# Tuning a minibinder for a Roadblock/LAMTOR2 protein

The target is a Roadblock/LAMTOR2 domain-containing protein from Micromonosporaceae.

Target sequence: MIDNRGAAVEPLPRRERSARFDGPPASAHRESLAGPDTDHAVRTQLAGLRHALPGVRGCVVAGVDGLLISHDLTGDPEPHDLAALAATTFGLGRQAGLALRHGPFRESTVHSHRGYFAVYAVSETVLLAVLGDDGLNVARLHLEARPLANRLADLLHVRTA

Starting binder sequence: SVTLKDIAIQGMKMLLEILNSLPGDSPEKEELIADIKEKLAEAEEADEEDKDEIHEAMQDLNRAQNRVNDFIAAR

Predicted complex (target, then binder):
Amino acid sequence: MIDNRGAAVEPLPRRERSARFDGPPASAHRESLAGPDTDHAVRTQLAGLRHALPGVRGCVVAGVDGLLISHDLTGDPEPHDLAALAATTFGLGRQAGLALRHGPFRESTVHSHRGYFAVYAVSETVLLAVLGDDGLNVARLHLEARPLANRLADLLHVRTA
Amino acid sequence: SVTLKDIAIQGMKMLLEILNSLPGDSPEKEELIADIKEKLAEAEEADEEDKDEIHEAMQDLNRAQNRVNDFIAAR
Repeated sequence: MIDNRGAAVEPLPRRERSARFDGPPASAHRESLAGPDTDHAVRTQLAGLRHALPGVRGCVVAGVDGLLISHDLTGDPEPHDLAALAATTFGLGRQAGLALRHGPFRESTVHSHRGYFAVYAVSETVLLAVLGDDGLNVARLHLEARPLANRLADLLHVRTA
Repeated sequence: SVTLKDIAIQGMKMLLEILNSLPGDSPEKEELIADIKEKLAEAEEADEEDKDEIHEAMQDLNRAQNRVNDFIAAR
């Protein structure tokens, strides 16, 4: 069954409907959104959080559609997987706010037995997601992550106001 | 265990239930339902071992969620 990579008979029908999903490839689109100096500045800001706050394993910056923009995350999960999960969390959080009439999404924290997964709005279209261990000080995370999200919005030229 | 493919499929099914629960019909609602049904079918066929297909299914879910939220917000 898995004797070679992807036998043609198993793939979904490949039709021009793929063009409906998205324009250019995600990687090409990400490059057009930020220059090299901006990419470096974003990565530096992300690493700064991990260095400043014990228990942070890493973080990603992504579109609310789950397209990865930048990251400071090694090991599991892969940055693209975390970006996808973060976008799903953002979308559900925004939906809850609409249902409860609470206004725009700001943040969501998932506290599980072995860790934290937090998602912060950077703008209406960009998010910051932070992955942390169970020893993470959540109050410190919120104090550090909100100014970080504001700096990221400035660096990426995305504004909520 | 729950996979990203599972999340994409279940998430799209939930979005369809939300849209079907909203009162009123409109061309925009019908188009959104039809688009999500198409993405759901594609996600169901995605090869679990093909990371590109799985990430595409998740992106489709996330874009669908955003469109549903925009539709609700505009009401």

Every structure and binding outcome described here is a computational prediction, not a measurement.

## Trial 1: L4->N + N66->Y

The binder's L4, in helix 1, rests against target D81 and L85, while its N66, in helix 3, hydrogen bonds to the backbone of target V64. With both mutations, the binder is predicted to end up binding far worse.

No reliable pose emerges. Losing a hydrophobic contact could be responsible, as could forcing a ring into a small polar site. The starting design remains the parent sequence, the best so far and the base for the next trial.

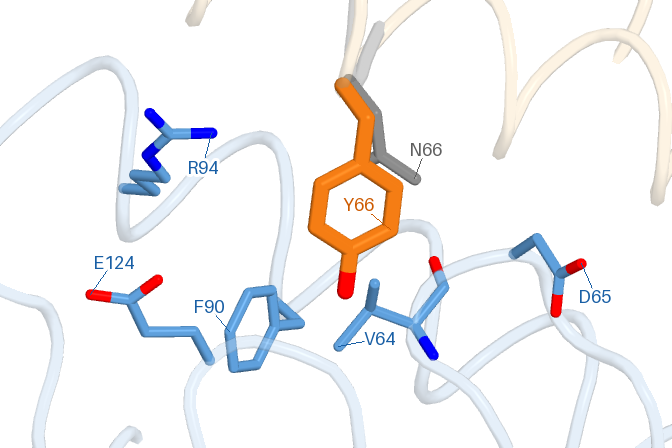
N66->Y laid onto the earlier pose near target V64, D65, F90 and R94, with the old side chain gray, the new one orange and target residues blue. Only one of the repeated predictions is pictured each time, with dashes for its possible hydrogen bonds; the text follows the consensus of the predictions, so the two can differ.

## Trial 2: R63->Y + D70->Q

Both helix 3 residues form salt bridges: R63 with target D65, and D70 with target R94. R63 also hydrogen bonds to the backbone of target F21. The computed verdict is a large loss.

The binder can no longer be placed with confidence. Removing complementary charges is a plausible cause, though the pair cannot show which matters more.

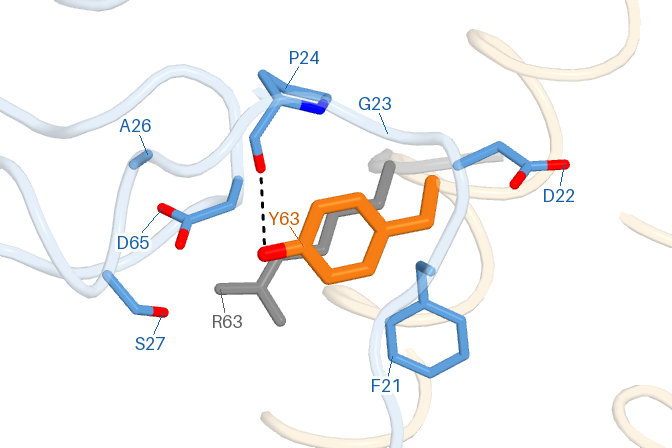
R63->Y beside target F21, D22, G23 and D65.

## Trial 3: E56->Q + Q65->H

In helix 3, E56 has no consistent contact with the target, while Q65 lies against target G91 and hydrogen bonds to target Q95. This mutant shows enhanced binding in the prediction and becomes the parent sequence.

H65 keeps the old contacts. Q56 now meets target R17, P25 and A26 and hydrogen bonds to the A26 backbone, as does the binder's Q59. A neutral amide may suit this loop because it can donate hydrogen bonds as well as accept them, but neither mutation is tested alone.

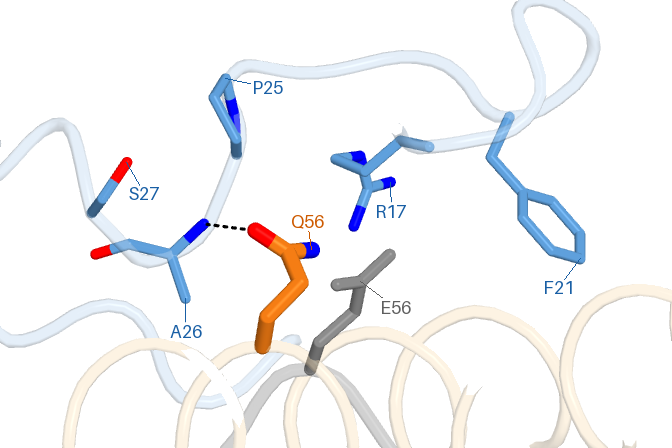
E56->Q beside target R17, P25 and A26.

## Trial 4: E49->K + R67->Y

E49 sits in a binder loop without a lasting target contact, and R67, in helix 3, leans on target F21. Together, these mutations give a binder predicted to be on par with the parent sequence, so neither is kept.

K49 finds no partner. Y67 lies against target R20 and hydrogen bonds to its backbone. Binder helix 2 picks up contacts with target R15 and R20, while binder Q56 loses touch with target R17 and P25, so gains and losses may cancel.

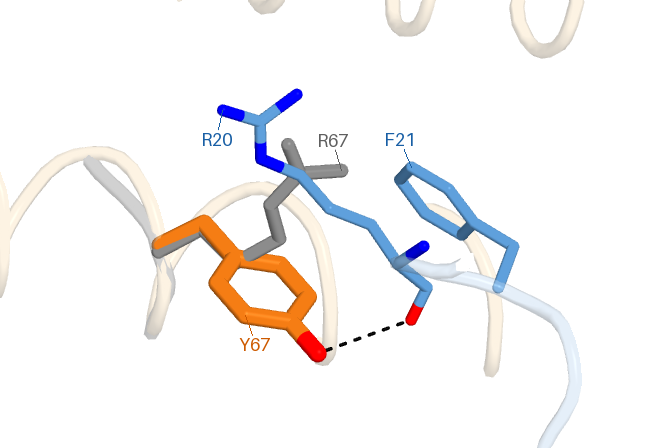
R67->Y beside target R20 and F21.

## Trial 5: N62->Q + N69->D

In helix 3, N62 fits against target D65 and A87 and hydrogen bonds to target A84 and T88. Binder N69 bonds to the backbone of target G91 and touches target R94, Q95 and L98. As for this pair, the modelled binding ends up far worse.

There is no trustworthy pose to inspect. Both changes look conservative, but glutamine may be too long for N62's hydrogen bonds, and aspartate cannot donate one to a backbone carbonyl.

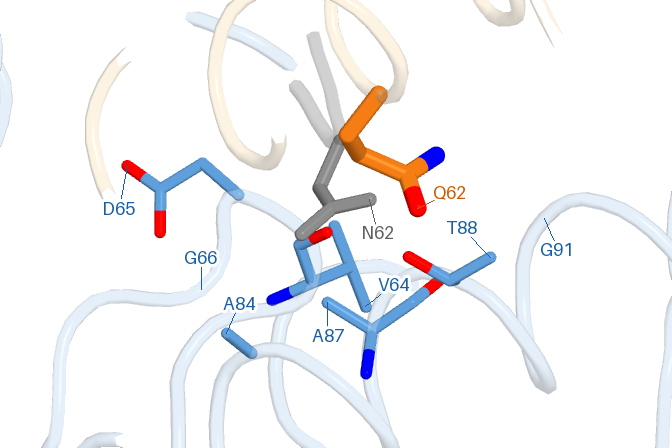
N62->Q among target D65, A84, A87 and T88.

## Trial 6: Q59->I

Q59, in helix 3, hydrogen bonds to target D65 and to the backbone of target P24 and A26. The predicted verdict on isoleucine is a gain, and it joins the parent sequence.

I59 nestles against target A26, D65, G66 and L67. This single mutation earns the credit: covering a largely nonpolar patch seems to be worth more than glutamine's hydrogen bonds, which must compete with water.

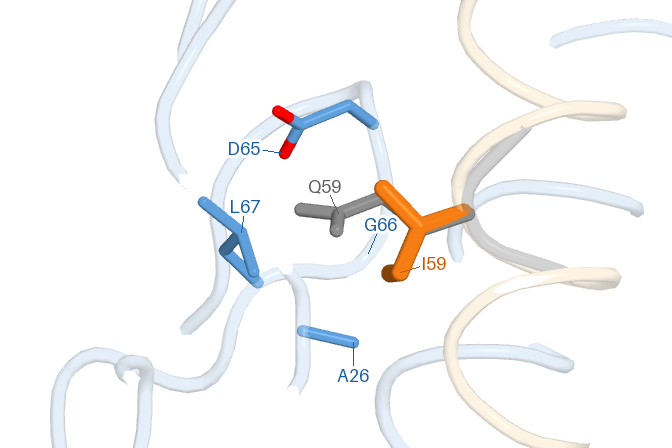
Q59->I near target A26, D65, G66 and L67, with the old binder laid onto the new pose.

## Trial 7: I7->A + A74->M

I7, in helix 1, only grazes target L85, and A74, near the end of helix 3, has no regular target contact. The mutant's predicted binding is diminished, and both changes are dropped.

Neither new residue engages the target, so the contacts explain little. Shrinking I7 might loosen the binder's own helical packing.

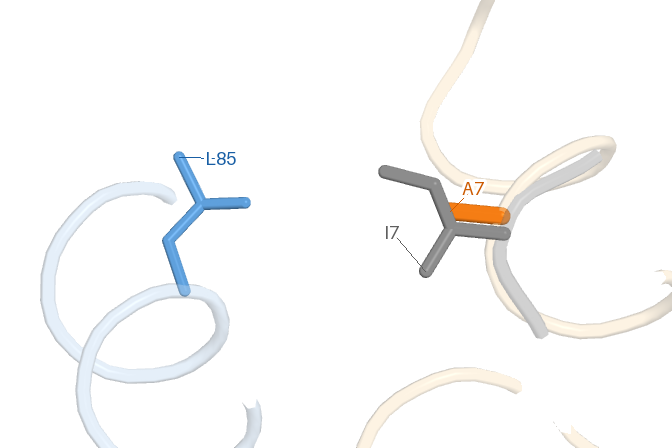
I7->A beside target L85.

## Trial 8: R63->A + R67->N

Binder R63 now hydrogen bonds to the backbone of target G23 and P24 while holding its salt bridge to target D65. Binder R67 just brushes target F21. With these mutations, the design is expected to be a far poorer binder than the parent sequence.

No dependable pose is found. R63 has much more to lose, making it the likelier cause, though R67->N may contribute.

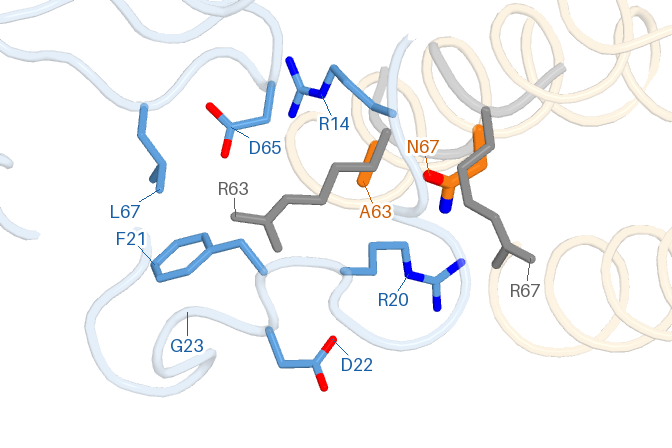
R63->A + R67->N near target F21, G23 and D65.

## Trial 9: P27->M + I59->H

P27, in helix 2, makes no sustained target contact, whereas binder I59 covers target A26, D65, G66 and L67. Here the binder ends up with far worse computed binding, and the parent sequence stands.

M27 stays unengaged, and H59 reaches only target D65 and L67. Binder Q56 and N62 also lose their bonds to the backbone of target A26 and D65, respectively. A flat, polar ring may fit this patch poorly and disturb its neighbors, although an effect of replacing proline cannot be excluded.

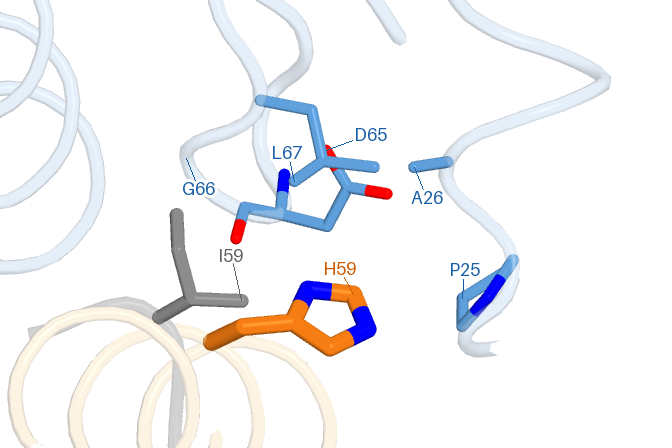
I59->H beside target A26, D65, G66 and L67.

## Trial 10: L4->F + N69->H

Binder L4 touches target D81 and L85, and binder N69 bonds to the target's G91 backbone amid R94, Q95 and L98. The verdict from the prediction is a loss, so neither mutation stays.

F4 keeps target D81 but misses L85. H69 hydrogen bonds to target R94 in place of G91. Despite some new contacts nearby, binder H55 and H65 lose their hydrogen bonds to target D81 and Q95, respectively. The bulkier side chains may keep helix 3 from seating as before.

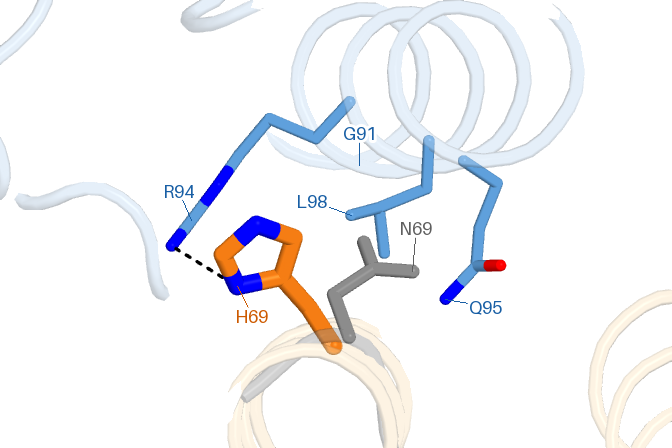
N69->H among target G91, R94, Q95 and L98.

## Trial 11: Q10->D + L61->Y

Neither Q10, in helix 1, nor L61, in helix 3, touches the target consistently. In the double mutant, modelled binding is enhanced, and both changes enter the parent sequence.

D10 remains out of contact, and Y61 only skims target T88. The contacts do not explain the gain or reveal which mutation supplies it.

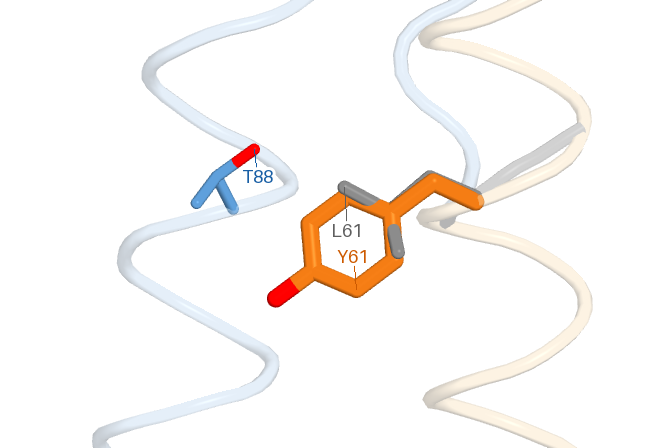
L61->Y beside target T88.

## Trial 12: I59->V + R63->E

Binder I59 sits on target A26, G66 and L67. Binder R63 pairs with target D65 and, in this parent sequence, hydrogen bonds to the backbone of target D22 and P24. The two mutations are predicted to make a far poorer binder and are discarded.

The pose shifts, V59 retains only target L67, and E63 brings a negative charge close to target D65. Repulsion is a likely cause, perhaps compounded by valine's shorter reach.

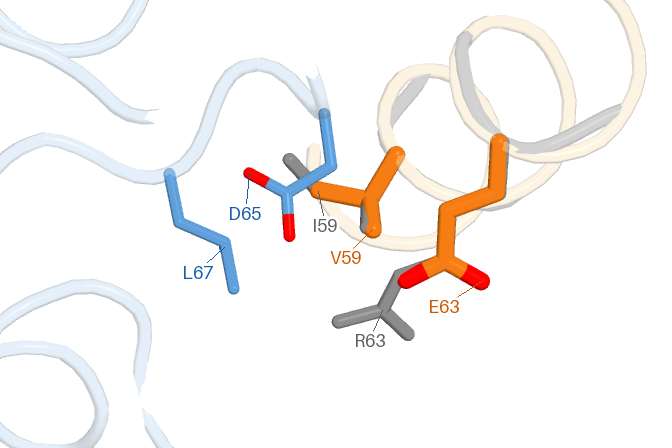
I59->V + R63->E near target D65 and L67, with the old binder laid onto the new pose.

## Trial 13: E38->Y

E38, in helix 2, has no stable partner on the target. With tyrosine there, the binder is expected to bind about as well as before, and the parent sequence is unchanged.

Y38 lightly touches target E16 and S18. Binder K39 gains a salt bridge to target D22, while binder D35 bonds to target S18 but also nears D22's like charge. These peripheral effects may offset one another.

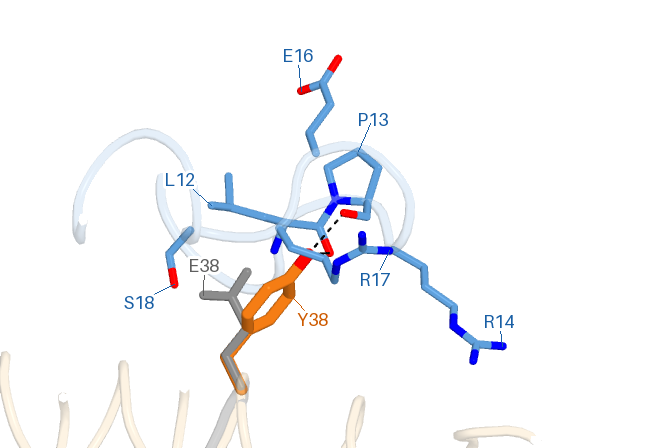
E38->Y near target E16, R17 and S18, with the old binder laid onto the new pose.

## Trial 14: D35->I + Q56->V

D35, in helix 2, currently lacks a persistent target contact, and binder Q56 hydrogen bonds to the backbone of target A26. The computed verdict is neutral, and neither mutation is carried forward.

In a shifted pose, I35 meets target F21 and V56 rests on target A26. The Q56 hydrogen bond therefore looks replaceable, at least when new nonpolar contacts are available to compensate.

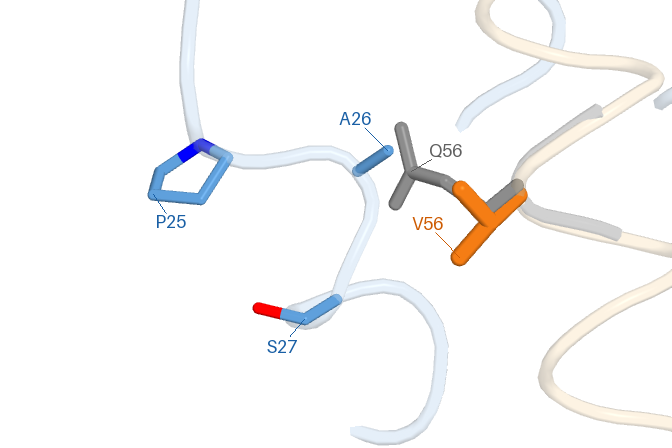
Q56->V beside target P25, A26 and S27.

## Trial 15: N62->V

Binder N62 hydrogen bonds to the backbone of target D65, A84 and T88, and to the T88 side chain. The valine mutant's predicted binding is greatly diminished, so asparagine stays.

V62 still touches target D65 and A87, but its side chain cannot hydrogen bond. The binder moves, and its R63 loses the salt bridge to target D65. Unlike position 59, this site appears to depend on precisely placed polar bonds, which would also fit the result with the longer glutamine in trial 5.

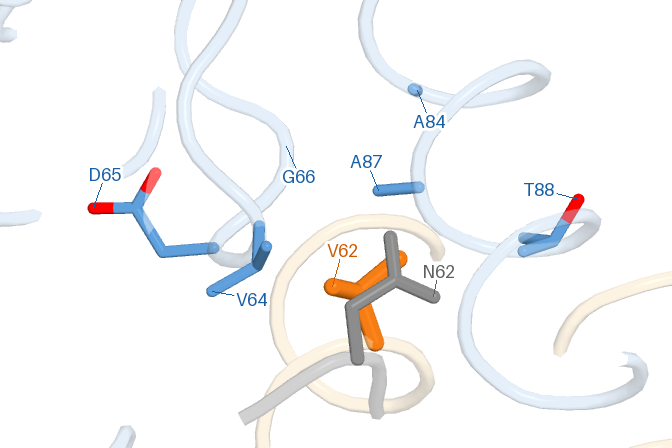
N62->V among target D65, A84, A87 and T88.

## Trial 16: R63->E

This time the binder's R63, which links target D65 to the backbone of target D22 and P24, changes alone. Glutamate here is predicted to give a far poorer binder than the parent sequence.

E63 lies against the like-charged target D65, the pose changes, and binder Q56 and N62 lose their backbone bonds to target A26 and D65. This mutation is thus enough for a large loss like that in trial 12, leaving the effect of I59->V unresolved.

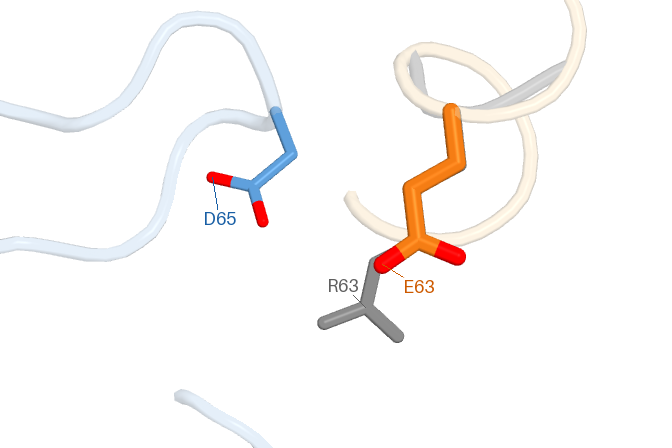
R63->E beside target D65, with the old binder laid onto the new pose.

## Trial 17: E31->Q + R63->L

E31, in helix 2, forms a salt bridge with target R17, as binder R63 does with target D65. With both made neutral, predicted binding ends up far worse, and the parent sequence is retained.

Q31 makes only glancing contact with target R20. In a displaced pose, L63 touches target D65 without arginine's polar bonds. E31->Q may share the blame, but the results with tyrosine, alanine, glutamate and leucine together suggest that position 63 needs arginine's attraction and reach, beyond simply avoiding repulsion.

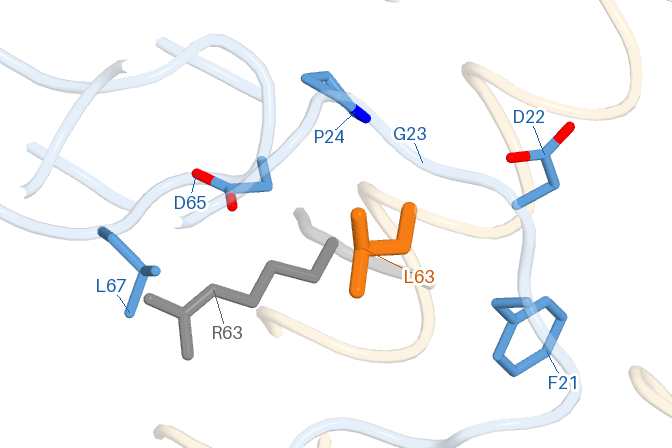
R63->L near target D22, G23, P24 and D65.

## The final design

The best design comes from trial 11 and carries Q10->D + E56->Q + Q59->I + L61->Y + Q65->H. It is predicted to bind far better than the starting design, with a confidently modelled interface.

Final binder sequence: SVTLKDIAIDGMKMLLEILNSLPGDSPEKEELIADIKEKLAEAEEADEEDKDEIHQAMIDYNRAHNRVNDFIAAR

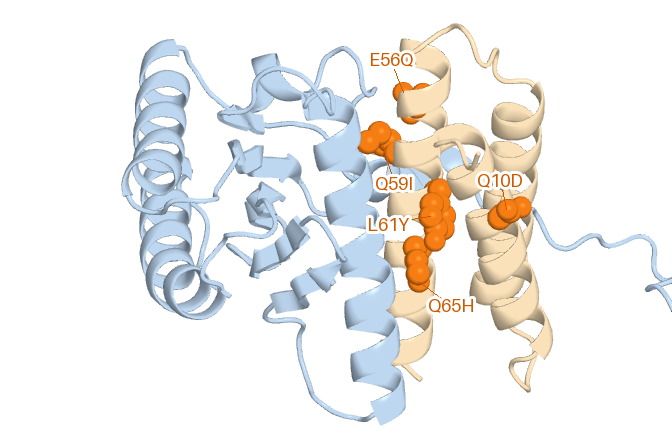
The final complex, with the target pale blue, the binder pale orange and side chains that differ from the start as orange spheres.

## What this target wants from a binder

The predictions favor a binder that lays helix 3 along the target's H80 to L98 helix while holding the target loops around D65 and A26. The clearest preferences, each supported by a single mutation, are nonpolar isoleucine at binder position 59 to cover target A26, G66 and L67; a short amide, asparagine, at 62 to hydrogen bond with target D65, A84 and T88; and a long, positive arginine at 63 to pair with target D65 and reach the nearby backbone.

Support for the surrounding positions is less direct. On one side, the favored design sets binder L4, H55 and M58 against target H80, D81, A84 and L85. On the other, binder H65, N66 and N69 hydrogen bond to target Q95, V64 and G91, respectively, and binder D70 pairs with target R94. Binder Q56, H65, D10 and Y61 arrive in beneficial pairs, so their individual worth is unknown.

Above all, the predictions argue against replacing binder R63, especially with a negative charge, or giving up the hydrogen bonds of N62. They also disfavor the paired changes that put histidine at 59, shrink I7, or replace L4, N66, N69 or D70. Extra contacts from binder positions 35, 38 and 67 to the target's N-terminal helix bring no clear predicted benefit in the variants tried.